Biochemist: The starting design is an 84-residue minibinder against a putative amidase domain-containing protein from Bacillota.

Target: MDKVLPYNATAAIAYAKRWSLLRNPMYLDFTQLGGDCTNFISQCLYAGSHIMNYTPITGWYYRNANDRSASWTGVNFLHKFLTTNKGSGPFGRDVTLNEIVPGDVIQFGNDINGYHHSLLVLETTPDPTYDQILIATHSYDAINRPLSSYEFTKIRFIHIEGVRA

Starting binder: QPEPEDLSDEEAEEYAENLNNEFNRLISRLRERGQSVRGAPSVDLFLRQYPSSGQQKAIRYLEKRNPEFKELFEEFLREQRRRQ

Here is the predicted structure of the unmutated complex.
Amino acid sequence: MDKVLPYNATAAIAYAKRWSLLRNPMYLDFTQLGGDCTNFISQCLYAGSHIMNYTPITGWYYRNANDRSASWTGVNFLHKFLTTNKGSGPFGRDVTLNEIVPGDVIQFGNDINGYHHSLLVLETTPDPTYDQILIATHSYDAINRPLSSYEFTKIRFIHIEGVRA
Amino acid sequence: QPEPEDLSDEEAEEYAENLNNEFNRLISRLRERGQSVRGAPSVDLFLRQYPSSGQQKAIRYLEKRNPEFKELFEEFLREQRRRQ
Repeated sequence: MDKVLPYNATAAIAYAKRWSLLRNPMYLDFTQLGGDCTNFISQCLYAGSHIMNYTPITGWYYRNANDRSASWTGVNFLHKFLTTNKGSGPFGRDVTLNEIVPGDVIQFGNDINGYHHSLLVLETTPDPTYDQILIATHSYDAINRPLSSYEFTKIRFIHIEGVRA
Repeated sequence: QPEPEDLSDEEAEEYAENLNNEFNRLISRLRERGQSVRGAPSVDLFLRQYPSSGQQKAIRYLEKRNPEFKELFEEFLREQRRRQ
């Protein structure tokens, strides 16, 4: 029986602030391999959860650059993992703009490429505008960047509900 | 040794769709940087990013859905045979 633990959004945000303009040498830098944004968000989520899911194919884990899940680095794979995870590790659900909180994940994209970018929420406010949501991400590295500064035609908001042990 | 749980056909199709999106993103980024997408290196780079478990079933679905992937994967296979 899986135990649900709280997601430590404060730890995730602290990790994001430390590493948003740097690269943690424990992880491969994917900037030249299609983008590092989701790899960075996975690291933030791990800092807030400390529990991976080693299920082959559908899990969420990083053992090394050659042994990691698709969900660790792929935008749509991470969304699928978080929103359907019934096993170990972090889990969440799609929510509205008004429901996201610091430590949550935003993904955006366009009609041509689909969802292609993952962001960590650093700050927001009740009933926010996009100017009032500050994020961190990689590739191009950003810290405290307002969501309104991006161009997109698709957006989704993922609230992290907890972590299963 | 028990094998990883195999995907159903529906799960494999969804996995392949997600791989297709990731492949197209890789190709788009290579083009944005003015890099060639042709030949074995682009397919090799792509396959290195994903675990081998379930990969063959997903590749078969991807070949059916993405003509550019199919062409590049055939180039990749030809290059591998040449190196034998």

How does it sit?

Structural biologist: Every structure and binding effect here is predicted rather than measured. The binder's first helix lays Tyr15, Asn18, Leu19 and Glu22 against target Phe77, then runs on to the target loop around Gly34. Its second helix adds contacts through Leu45 and Tyr50.

Biochemist: What does glutamate in place of Asn18 do?

Structural biologist: Asn18 rests against target Asn76 and Phe77. Predicted binding is weaker than for the starting design, with no reliable pose. A charge may be unwelcome beside that aromatic ring.

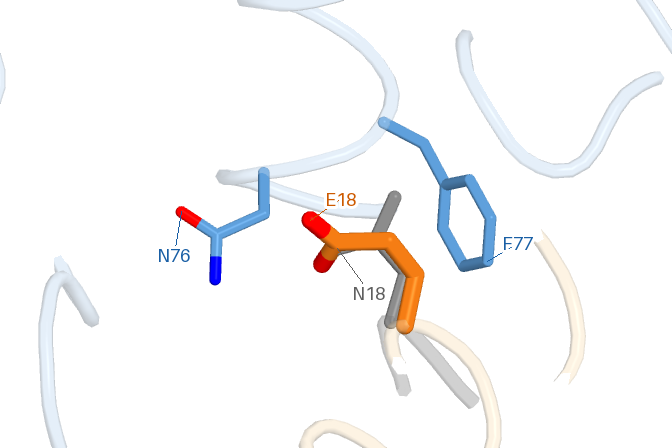
Glutamate in place of Asn18 near target Asn76 and Phe77, with the old side chain gray, the new one orange and target residues blue. Here and below, any dashes link polar atoms that lie close in one sampled model; some don't hold up in repeat predictions, and the text doesn't count them.

Biochemist: And asparagine in place of Gly54?

Structural biologist: This loop glycine grazes target Ile57. The mutant has weaker predicted binding and an uncertain placement. Perhaps the loop needs glycine's backbone freedom.

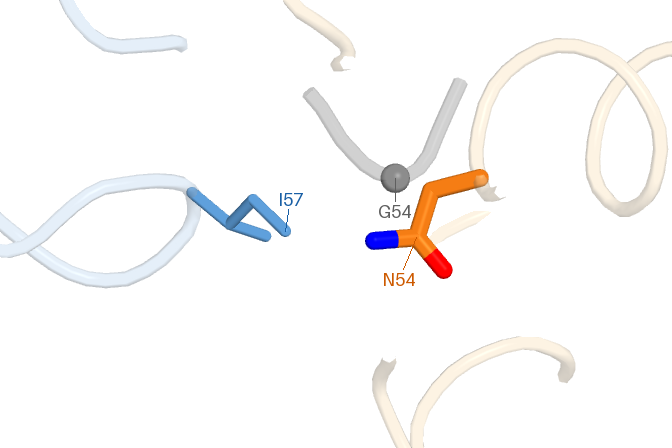
Asparagine in place of Gly54, near target Ile57.

Biochemist: What about isoleucine in place of Tyr15?

Structural biologist: Tyr15 lies against target Ile57 and Phe77. Predicted binding weakens, and no dependable pose emerges. A shorter, branched side chain probably cannot span those hydrophobic residues.

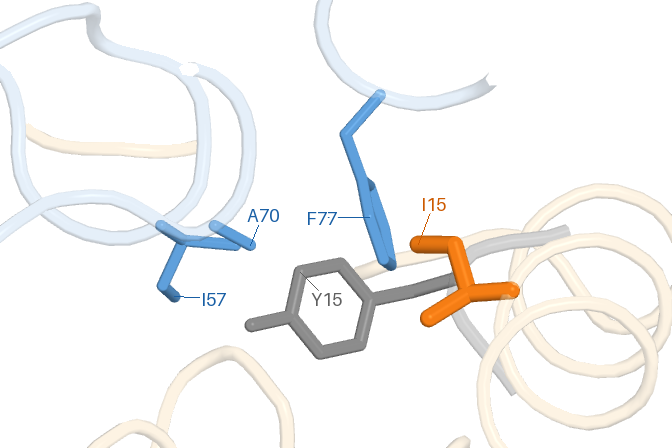
Isoleucine in place of Tyr15, near target Ile57, Ala70 and Phe77.

Biochemist: How does asparagine in place of Arg25 fare?

Structural biologist: Arg25, on the first helix, leans on target His116. Predicted binding is stronger, making this the running best. Asn25 only brushes target Asn113, Tyr115 and His116, but a compact, neutral amide may be easier to accommodate there than a long, charged chain.

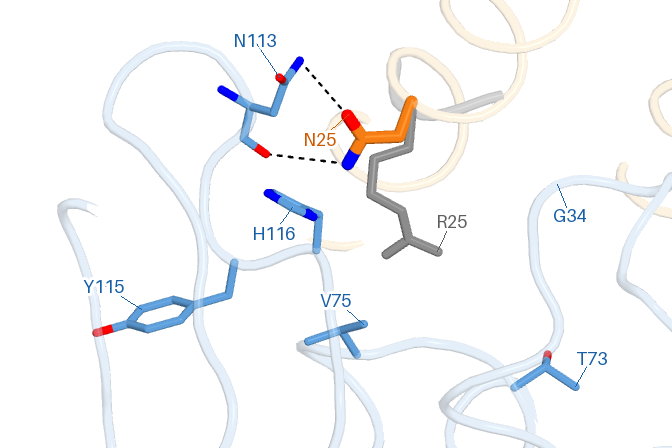
Asparagine in place of Arg25, near target Asn113, Tyr115 and His116.

Biochemist: What about phenylalanine in place of both Arg29 and Tyr50?

Structural biologist: Arg29 contacts target Gly34 and hydrogen-bonds to its backbone, while Tyr50 meets target Ala70. The pair gives stronger predicted binding and is carried forward. Phe29 covers target Gln32 and Gly34, Phe50 has no consistent contact, and binder Arg33 loses its hydrogen bond to the backbone of target Thr31. A ring against the loop may repay the lost bonds, though neither substitution can be credited alone.

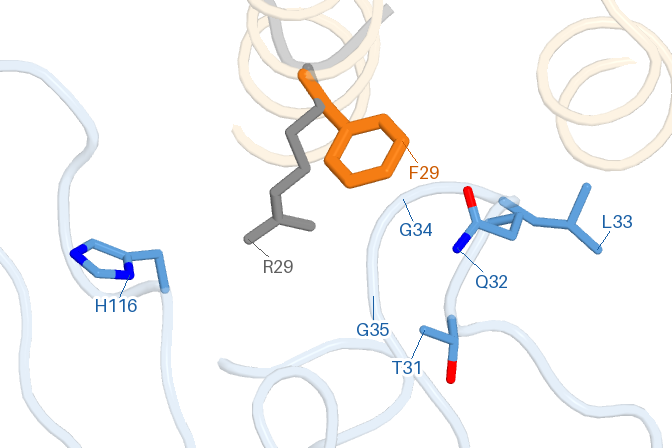
Phenylalanine in place of Arg29, near target Thr31, Gln32, Leu33 and Gly34.

Biochemist: And alanine in place of Phe29?

Structural biologist: That removes the ring from target Gln32 and Gly34. Predicted binding is much weaker than for the running best, without a trustworthy pose. A methyl group likely leaves the loop uncovered.

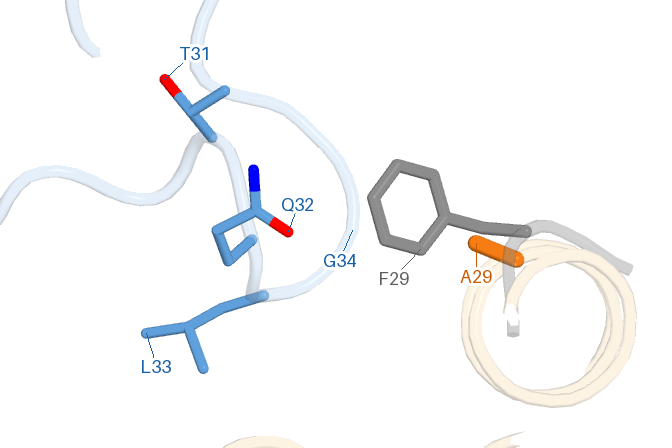
Alanine in place of Phe29, near target Gln32 and Gly34.

Biochemist: What happens with lysine in place of Tyr15?

Structural biologist: The tyrosine still bridges target Ile57 and Phe77. Predicted binding becomes far weaker, and the pose is unresolved. Together with the isoleucine mutant, this suggests the patch prefers a broad aromatic surface.

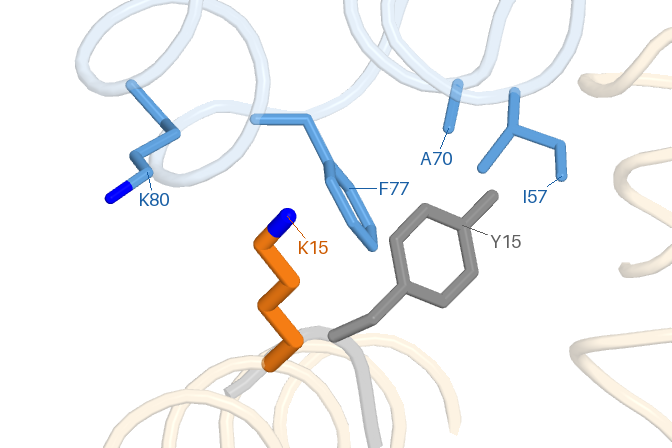
Lysine in place of Tyr15, laid onto the earlier design's pose near target Ile57 and Phe77.

Biochemist: How about leucine in place of Asn18, with glutamine in place of Glu22?

Structural biologist: Both original residues touch target Phe77, and Asn18 also meets target Asn76. This mutant's predicted binding is much weaker, with no credible placement. Losing the small amide, the negative charge or both could be responsible.

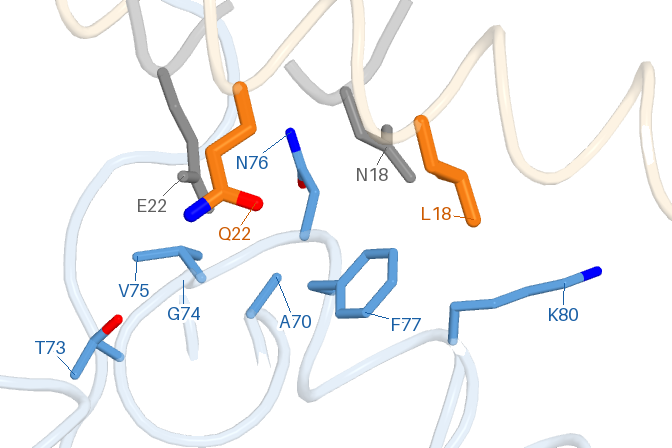
Leucine in place of Asn18 and glutamine in place of Glu22, near target Gly74, Asn76 and Phe77.

Biochemist: And glutamate in place of Asn21, with alanine in place of Phe29?

Structural biologist: Asn21, on the first helix, skims target Asn76, Asn113, Gly114 and Tyr115; Phe29 covers target Gln32 and Gly34. Predicted binding is far weaker and the pose uncertain. Ala29 alone does similar damage, so glutamate's effect is unclear.

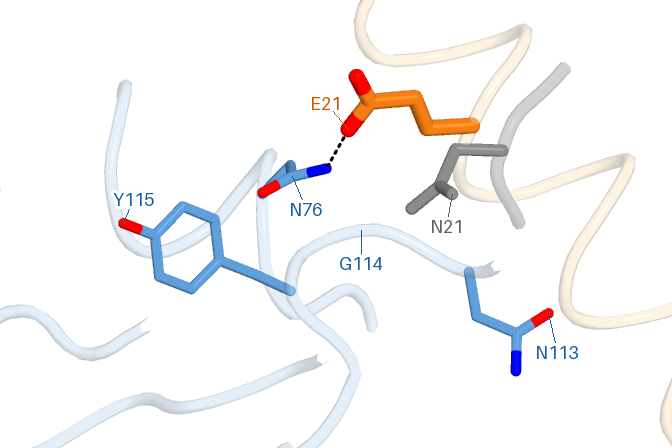
Glutamate in place of Asn21, near target Asn76, Asn113, Gly114 and Tyr115.

Biochemist: What does phenylalanine in place of Leu45 do?

Structural biologist: In the running best, Leu45 touches target Phe30. Predicted binding strengthens, and the substitution is kept. Phe45 reaches target Leu28, Phe30, Leu33 and Arg68, probably filling this largely hydrophobic patch more fully. Elsewhere, binder Asn21 gains a hydrogen bond to the backbone of target Tyr115, while binder Arg48 loses its packing against target Asn66.

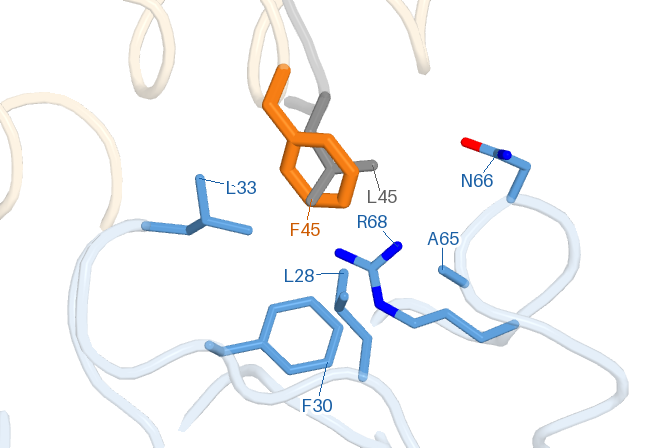
Phenylalanine in place of Leu45, near target Leu28, Phe30, Leu33 and Arg68.

Biochemist: What about aspartate in place of Glu14, with alanine in place of Asn25?

Structural biologist: On the first helix, Glu14 forms a salt bridge with target Lys80, and Asn25 now hydrogen-bonds to the backbone of target Asn113. Much weaker predicted binding follows, with no reliable pose. Aspartate has less reach and alanine's side chain cannot hydrogen-bond, so either might matter.

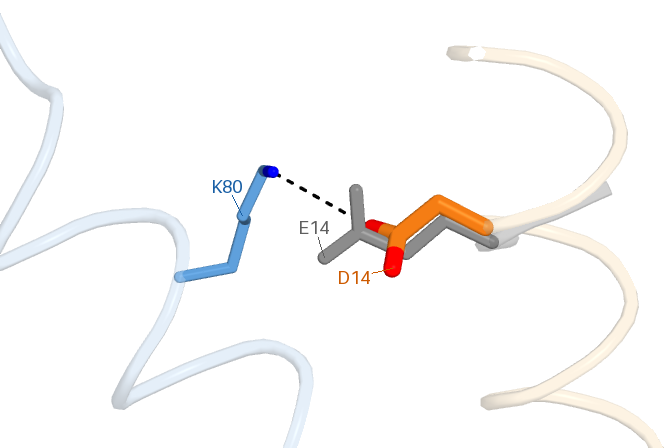
Aspartate in place of Glu14, near target Lys80.

Biochemist: And leucine in place of Phe29?

Structural biologist: At this stage Phe29 only grazes target Thr31 and Gln32. Even so, predicted binding is far weaker. Leu29 sits against target Gly34, and binder Asn21 loses its bond to target Tyr115. Hydrophobicity alone seems insufficient; the flat ring may help seat the helix.

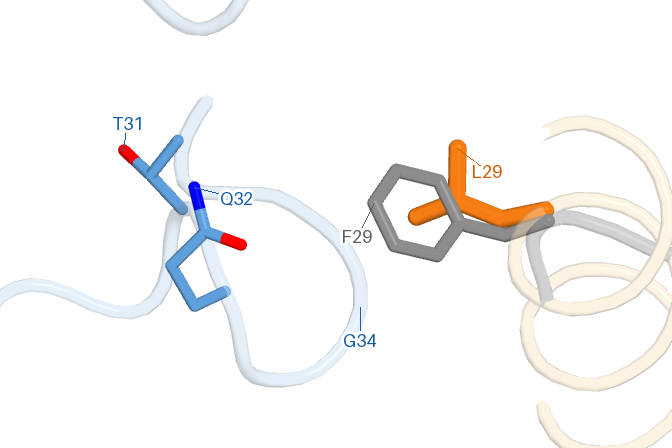
Leucine in place of Phe29, near target Thr31, Gln32 and Gly34.

Biochemist: How about tyrosine in place of Glu22, with glutamine in place of Phe29?

Structural biologist: Glu22 nestles against target Gly74 and Phe77, while Phe29 skims target Thr31 and Gln32. Predicted binding is much weaker, leaving the placement unclear. Crowding by tyrosine and loss of the ring at 29 are both plausible causes.

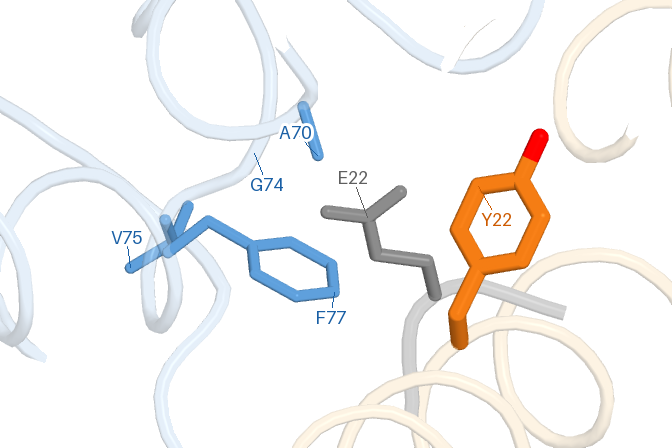
Tyrosine in place of Glu22, laid onto the earlier design's pose near target Gly74, Val75 and Phe77.

Biochemist: And aspartate in place of Glu22, with lysine in place of Arg48?

Structural biologist: Glu22 meets target Gly74 and Phe77; Arg48, on the second helix, brushes target Asn66. Although both charges are preserved, predicted binding is far weaker, with no dependable pose. Side-chain length or shape may matter at either position.

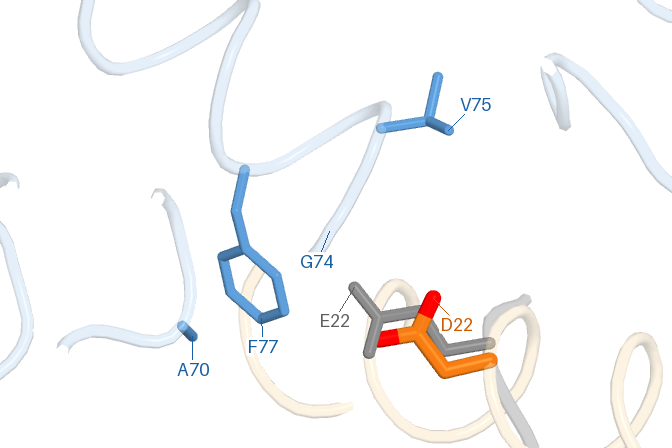
Aspartate in place of Glu22, near target Gly74, Val75 and Phe77.

Biochemist: What does leucine in place of Asn18 do alone?

Structural biologist: Asn18 still contacts target Asn76 and Phe77. Predicted binding is weaker. Leucine keeps target Phe77 but trades Asn76 for Lys80, and binder Asn21 loses its bond to target Tyr115. Given the glutamate result too, a small, neutral, polar residue seems to fit best.

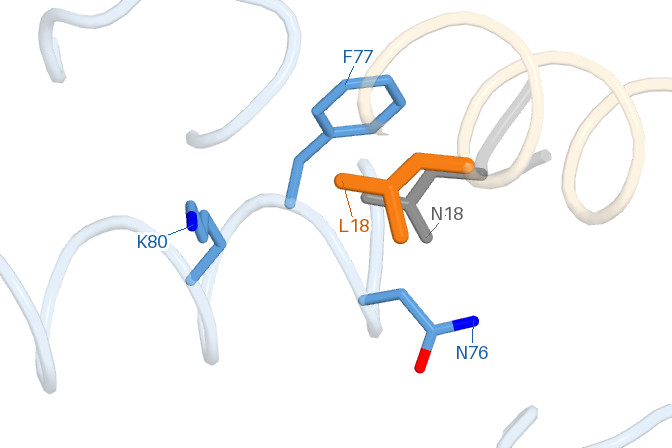
Leucine in place of Asn18, near target Asn76, Phe77 and Lys80.

Biochemist: What about valine in place of Gln55?

Structural biologist: This loop glutamine has no lasting contact with the target. The mutant shows stronger predicted binding and becomes the running best. Val55 settles against target Ile57, plausibly extending the hydrophobic contact made there by binder Leu7 and Tyr15.

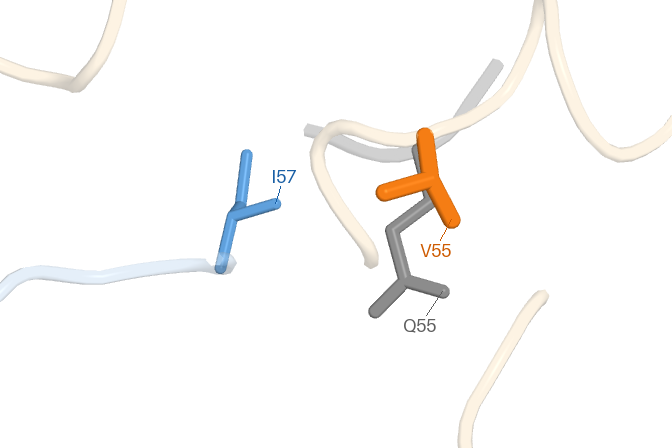
Valine in place of Gln55, near target Ile57.

Biochemist: And aspartate in place of Glu14, with glutamine in place of Asn21?

Structural biologist: Glu14 pairs with target Lys80, and Asn21 bonds to the backbone of target Tyr115. Predicted binding turns much weaker, and the pose is unreliable. Shortening one side chain and lengthening the other could misalign either polar contact.

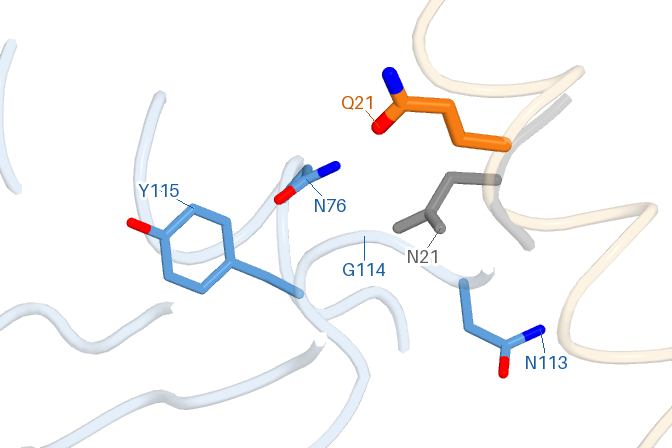
Glutamine in place of Asn21, laid onto the earlier design's pose near target Asn76, Asn113 and Tyr115.

Biochemist: How does leucine in place of Pro41 fare?

Structural biologist: Pro41, in the second helix, makes no persistent target contact. Predicted binding is far weaker. Leucine makes none either, so contacts do not explain this; proline may help set the helix's geometry.

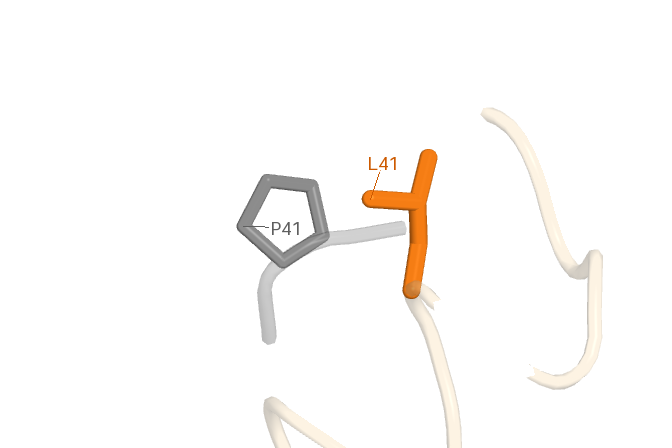
Leucine in place of Pro41, with no target residue close enough to draw.

Biochemist: Which design is best overall?

Structural biologist: The one carrying Asn25, Phe29, Phe45, Phe50 and Val55. Its predicted binding is much stronger than the starting design's, and its interface is modelled with confidence.

Final binder: QPEPEDLSDEEAEEYAENLNNEFNNLISFLRERGQSVRGAPSVDFFLRQFPSSGVQKAIRYLEKRNPEFKELFEEFLREQRRRQ

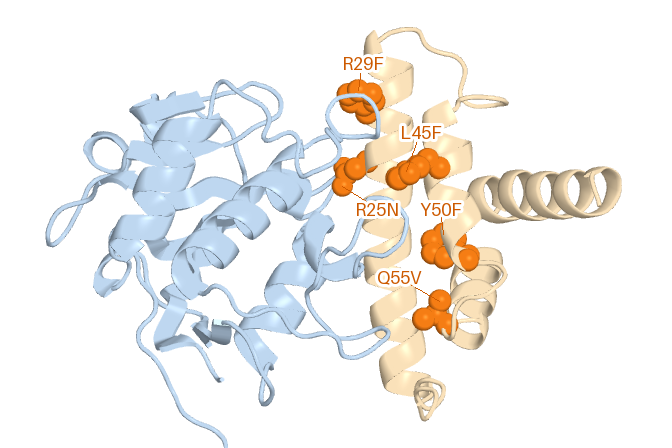
The final complex, with the target pale blue, the binder pale orange and side chains that differ from the start as orange spheres.

Biochemist: So what does this target want from a binder?

Structural biologist: The predictions favor aromatic and hydrophobic cover: binder Tyr15 and Leu19 on target Phe77, binder Leu7, Tyr15 and Val55 on target Ile57, binder Phe45 on target Leu28, Phe30 and Leu33, and binder Phe29 over target Gln32 and Gly34.

They also favor polar side chains of particular lengths. Binder Glu14 pairs with target Lys80, and binder Glu22 hydrogen-bonds to the backbone of target Val75. Asparagines at binder positions 18, 21 and 25 meet target Asn76 and the backbones of Tyr115 and Asn113, respectively. The case for positions 14, 21 and 22 is less certain, because they change only alongside other substitutions.

The predictions argue against giving up the rings at binder positions 15 and 29, putting glutamate or leucine at 18, or replacing Pro41 or Gly54 merely because they make little or no contact.